# Fitting a minibinder to an N-acetyltransferase

The binder covers an N-terminal helix, a glycine-rich loop and the helix following that loop on an N-acetyltransferase from Alphaproteobacteria. All structures and changes in binding here come from computation, not experiment.

Target: MAIEGIASKYIASLTFKFEPPSPEEFIKFRAACGWGEIGEDIARAALNASVLDVTCRSGEELVGFARVVGDGVLYFYIQDVIVNSDWRGHGIGKRIMCLLMKRLEERAPDGATIGLMAADGKELFYGKFGFQARPTDRLGAGMTQFVKKST

Starting 87-residue binder: SSYDDLSPEEKKRYNAKRLKDLTELHKALKRHFKEHGMDTPKNRRFLRRLRKFIDRLQKANDAQDEDAADDVMADIYEHLEENGMLR

Computed backbone of the complex, before any changes:
Amino acid sequence: MAIEGIASKYIASLTFKFEPPSPEEFIKFRAACGWGEIGEDIARAALNASVLDVTCRSGEELVGFARVVGDGVLYFYIQDVIVNSDWRGHGIGKRIMCLLMKRLEERAPDGATIGLMAADGKELFYGKFGFQARPTDRLGAGMTQFVKKST
Amino acid sequence: SSYDDLSPEEKKRYNAKRLKDLTELHKALKRHFKEHGMDTPKNRRFLRRLRKFIDRLQKANDAQDEDAADDVMADIYEHLEENGMLR
């Protein structure tokens, strides 16, 4: 008798893979976070430029995602860490970060930078993975500019 | 329906349901092991550890500590998967 059939009545399986989501899935996930809509051509170009992608699925449904951008050698920035809000409290964010950090520790040479911009209130979460919040005594604040184009 | 649209009380009920479902899973697995001659020392250790995770989830929910709840849920998933109880 299959034990896995018992658990599936109470808790859904989650599948993690190092692969990008579709452009359509990516657009929807970003929009759900309030980050605005992007065109399909931009989404496809962005995903094609990722150093790494991690998806979490329940069956065929995308329920979590993150990606790494950078030069793939000296600079690795974790971006677009998104968990479907209906899947809150399933440990998906932690499991995605564990997978990313393991893969990045394998790939990044000594002296490389792994970085991110934490959402407000997530500093302690990312701190558990060894990230240091800035500013520090030696390092200035992170700096961001959002590009605006004329309509 | 969106979880982000839930009131604090609706979120509390959502969290309580998850805890109830995991408690029922523990009972169902225990019953299955007894019914199928699988009440072994290994499976008893598995159930004891699962109970400890469920107790941690209860404490996290009681404290309204969403980060701790999410953390223990990751442990619960991994425990189930590593022991062949979830795909």

Each variant is built on the best design so far and compared with it. Swaps always refer to the binder.

## The target's first helix and glycine-rich loop

Problem: L25 rests against target I6, A7 and Y10, and M73 against target G89 and H90. What do L25E and M73Q do?

Solution: Predicted affinity decreases sharply. The binder shifts, with E25 hydrogen-bonding to target S8 and Q73 to the target G89 backbone. Polar groups probably suit these hydrophobic contacts poorly.

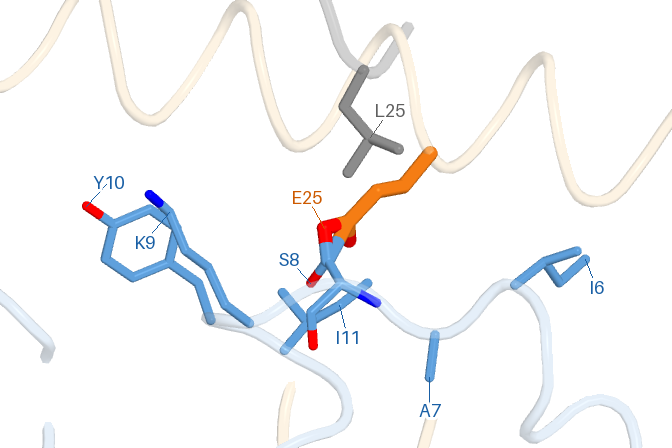
L25E near target I6, S8 and Y10, with the old side chain gray, the new one orange and target residues blue. Here and below, any dashes link polar atoms that lie close in one sampled model; the discussion ignores those that don't recur across predictions.

Problem: Y3 lies against target R88, and Y14 hydrogen-bonds to the target D86 backbone. How do Y3F and Y14I fare?

Solution: Predicted binding hardly changes, so neither is kept. F3 only grazes target S85 and R88, and I14 has no lasting contact, suggesting both hydroxyls are dispensable.

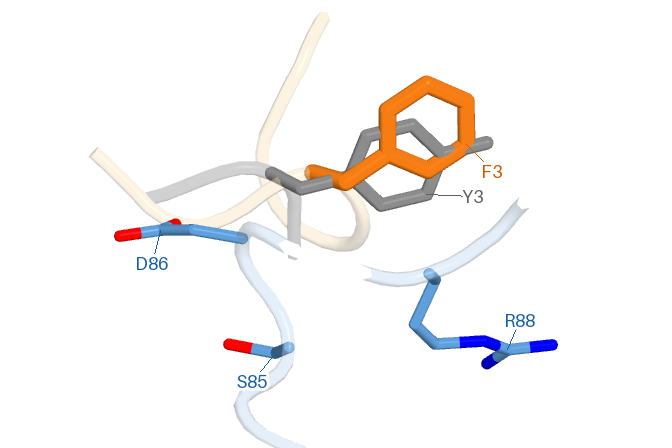
Y3F near target S85, D86 and R88.

Problem: M73 covers target G89 and H90, while G84 brushes target I3 and E4. What follows from M73R and G84V?

Solution: The variant is far less likely to bind, by the model, and has no reliable placement. Added charge or lost glycine flexibility could be responsible.

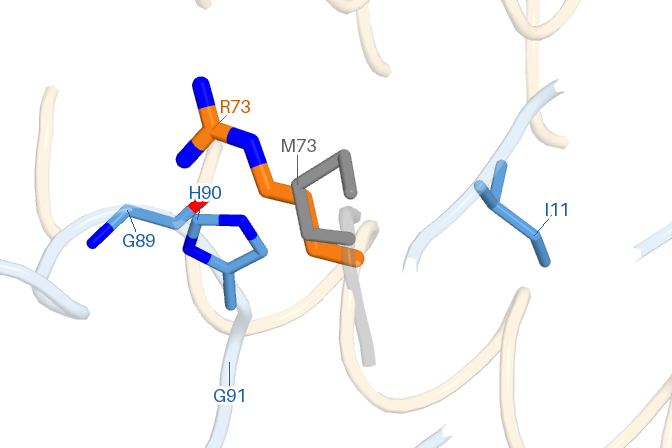
M73R near target G89 and H90.

## Binder helix 3 against the target

Problem: D21 grazes target Y10, and A74 sits against target G91, K94 and R95. What about D21A and A74M?

Solution: The pair is predicted to weaken binding greatly. A21 still grazes Y10. M74 reaches target R95 and C98, while binder D70 loses its hydrogen bonds to the target loop. The longer side chain may push helix 3 away.

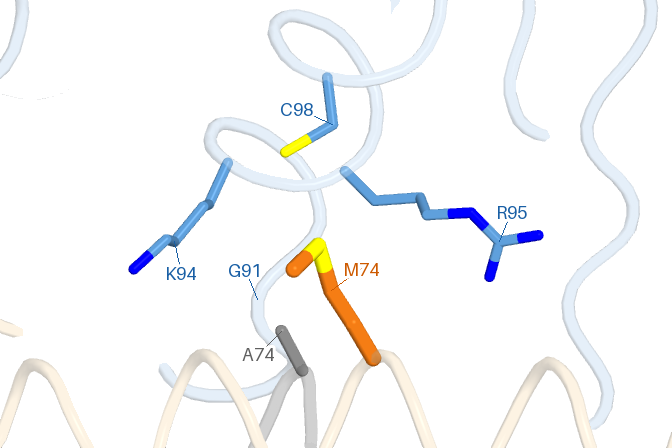
A74M near target G91, K94, R95 and C98.

Problem: L22 brushes target I11, and A74 meets target G91, K94 and R95. What happens with L22M and A74G?

Solution: Predicted affinity stays about level, and neither is retained. M22 gains contact with target Y10 and I11, while G74 only skims the target. The effects may be small or may cancel.

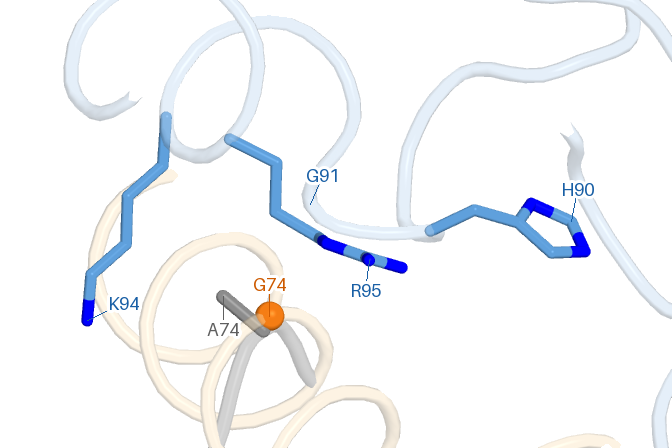
A74G near target G91, K94 and R95.

Problem: S1 has no stable target contact, and D70 hydrogen-bonds to the backbone of target G89, H90 and G91. What do S1R and D70L change?

Solution: Predicted affinity falls steeply. R1 stays free, and L70 merely leans on target G89. Leucine cannot accept hydrogen bonds from backbone amides, the likely cause.

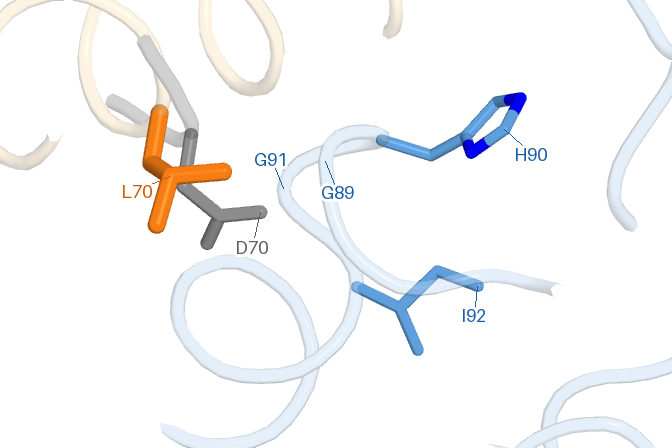
D70L near target G89, H90 and G91.

Problem: D71 forms a salt bridge with target K94, which A74 also touches. How do D71Q and A74Q fare?

Solution: By the model, binding becomes much less likely. No dependable complex emerges, so lost charge at 71 and crowding at 74 remain only possible explanations.

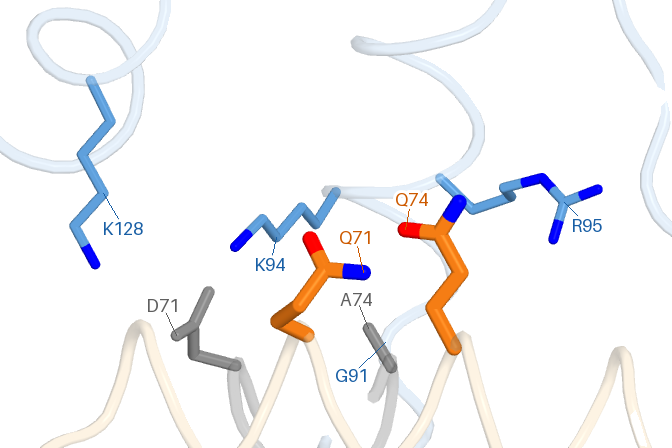
D71Q and A74Q near target G91, K94 and R95.

## Around the target's N-terminal segment

Problem: E24 and A28 both contact target Y10. What comes of E24Y and A28M?

Solution: They are predicted to weaken binding substantially. Y24 stays with Y10, but M28 meets target I6, and the binder's tail forms backbone hydrogen bonds with target G5 and I6. The extra bulk may force a less favorable arrangement.

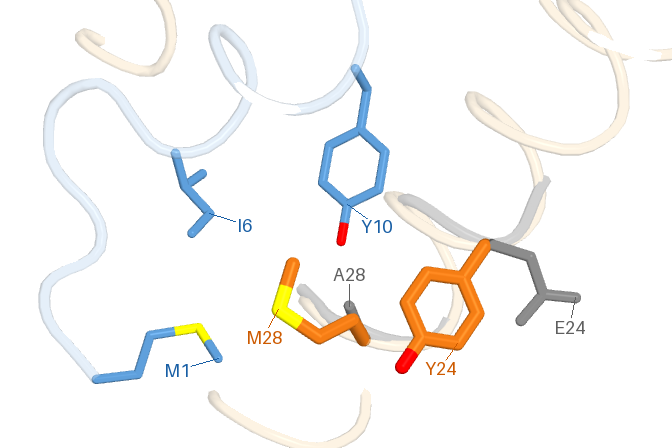
E24Y and A28M near target I6 and Y10, with the old binder overlaid on the new pose.

Problem: M73 touches target G89 and H90, and L86 touches target I11 and S13. What do M73L and L86K do?

Solution: Predicted affinity drops a long way. L73 keeps methionine's partners, but K86 only brushes target E4, and binder L80 also loses target I11. Uncovering that hydrophobic residue may be costly, though M73L could contribute.

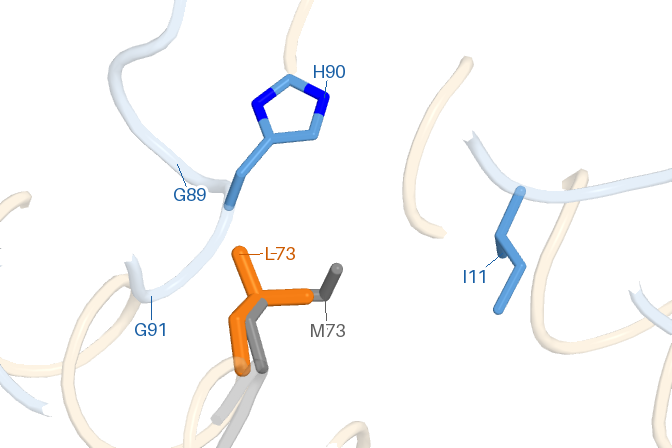
M73L near target G89 and H90.

Problem: H32 lies against target M1, I3 and I6, and E81 forms a salt bridge with target R95. What about H32Y and E81P?

Solution: The variant is less likely to bind, by the model. Y32 hydrogen-bonds to the target M1 backbone, P81 touches target I3, and binder L86 loses its partners. Proline removes the salt bridge and probably distorts helix 3.

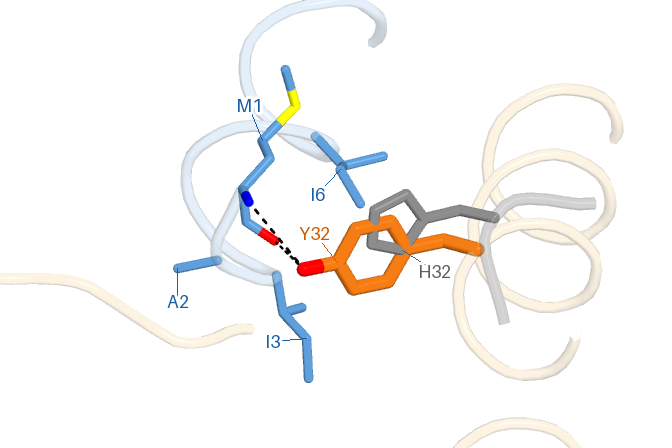
H32Y near target M1, I3 and I6.

## Helix 3 and its surroundings

Problem: D67 has no lasting target contact, and D70 hydrogen-bonds to the target's G89–G91 backbone. What follows from D67I and D70E?

Solution: The pair is predicted to strengthen binding, and both carry forward. I67 nestles against target L124, F125 and K128, while E70 hydrogen-bonds to the target G91 and G93 backbone. Covering a hydrophobic patch while keeping a carboxylate at the loop plausibly explains the gain.

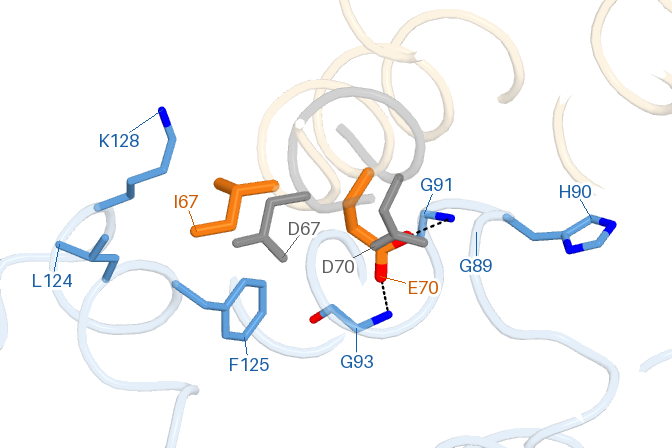
D67I and D70E near target G91, G93, L124, F125 and K128.

Problem: L29 grazes target I3 and I6, and A74 now touches target K94 and R95. How do L29I and A74P fare?

Solution: Predicted affinity decreases greatly. I29 contacts target I6 and P74 adds target G91, so contacts do not explain the loss. Proline likely disrupts the helix.

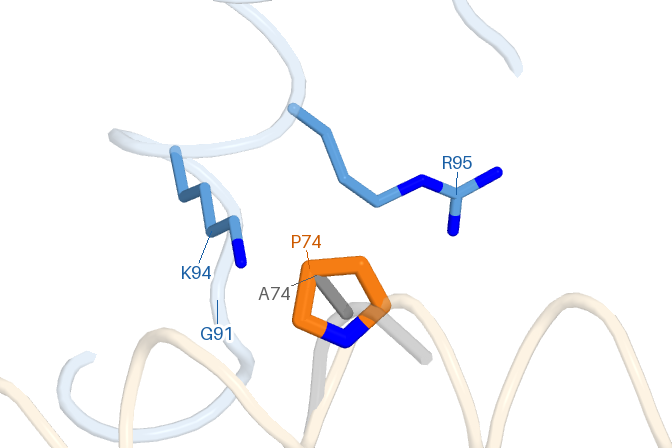
A74P near target G91, K94 and R95.

Problem: L22 brushes target I11, and A69 makes no regular target contact. What happens with L22V and A69I?

Solution: Binding is more likely, by the model, and both swaps are kept. V22 leaves the interface, I69 meets target G89 as binder R18 lets go of it, and binder E78 pairs with target R95. Isoleucine may cover the loop better, though neither swap is tested alone.

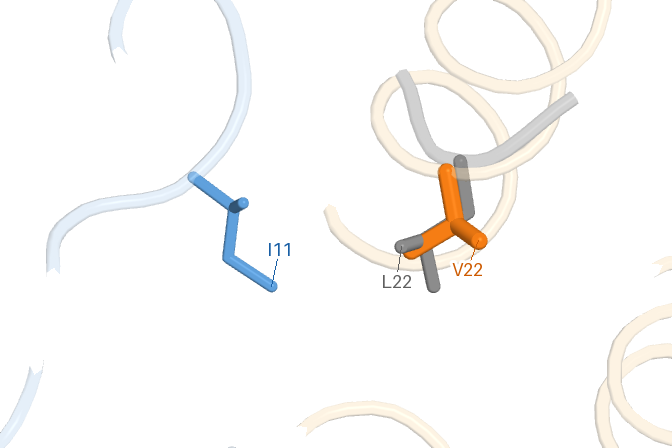
L22V near target I11.

## Binder helix 1 and the tail

Problem: K12 has no consistent target contact, and H36 touches target M1. What do K12R and H36N change?

Solution: Predicted binding is essentially unchanged, and both are dropped. Neither new residue holds the target, suggesting that the M1 contact matters little.

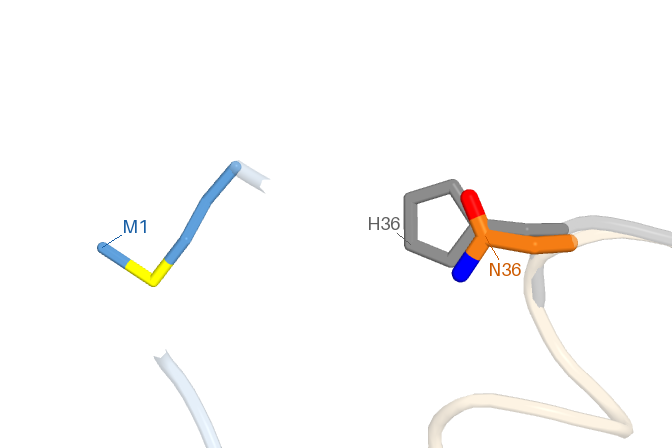
H36N near target M1.

Problem: R18 now rests against target H90, while K30 makes no persistent target contact. What about R18L and K30R?

Solution: These are predicted to weaken binding. L18 touches target G89 and H90, R30 stays free, and binder Y3 loses a backbone hydrogen bond to target S85. The contacts give no clear cause.

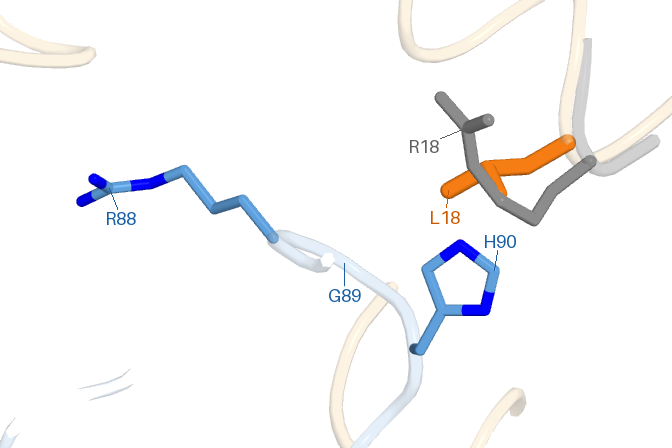
R18L near target G89 and H90.

Problem: N15 has no stable target contact, and M85 touches target I3. What comes of N15H and M85V?

Solution: Predicted affinity increases, and both are kept. H15 grazes target G89, V85 retains I3, and binder L86 trades target A7 for S13. The tail may sit better, but these modest changes leave the reason uncertain.

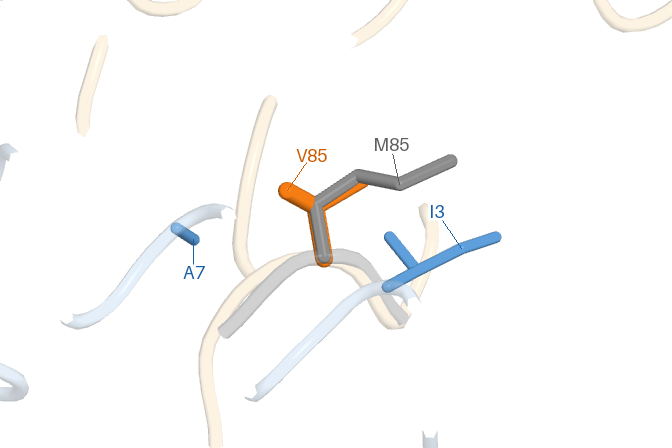
M85V near target I3 and A7.

## The whole interface

The best design overall carries N15H, L22V, D67I, A69I, D70E and M85V. Its modelled interface is confident, and it is predicted to bind far more strongly than the start.

Final binder: SSYDDLSPEEKKRYHAKRLKDVTELHKALKRHFKEHGMDTPKNRRFLRRLRKFIDRLQKANDAQDEIAIEDVMADIYEHLEENGVLR

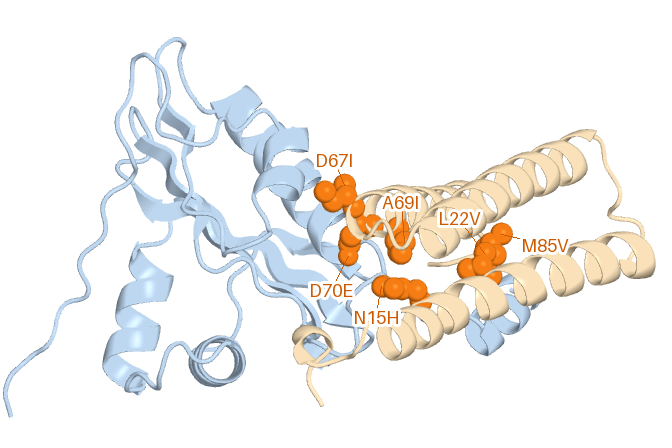
The final complex, with the target pale blue, the binder pale orange and changed side chains as orange spheres.

The predictions favor a carboxylate at binder position 70, facing the backbone around target G91, and a hydrophobic residue at 67 against target L124 and F125. Isoleucine at 69 also fits. Acidic residues at 71, 78 and 81 complement target K94, K128 and R95. Binder L25, Y77, L80, V85 and L86 cover the largely hydrophobic stretch from target I3 to L14.

Since swaps come in pairs, rules for single positions are inferences. The predictions favor keeping methionine at 73 and small side chains at 28 and 74, and avoiding charge at 25 or 86, loss of the acid at 70, and proline in helix 3.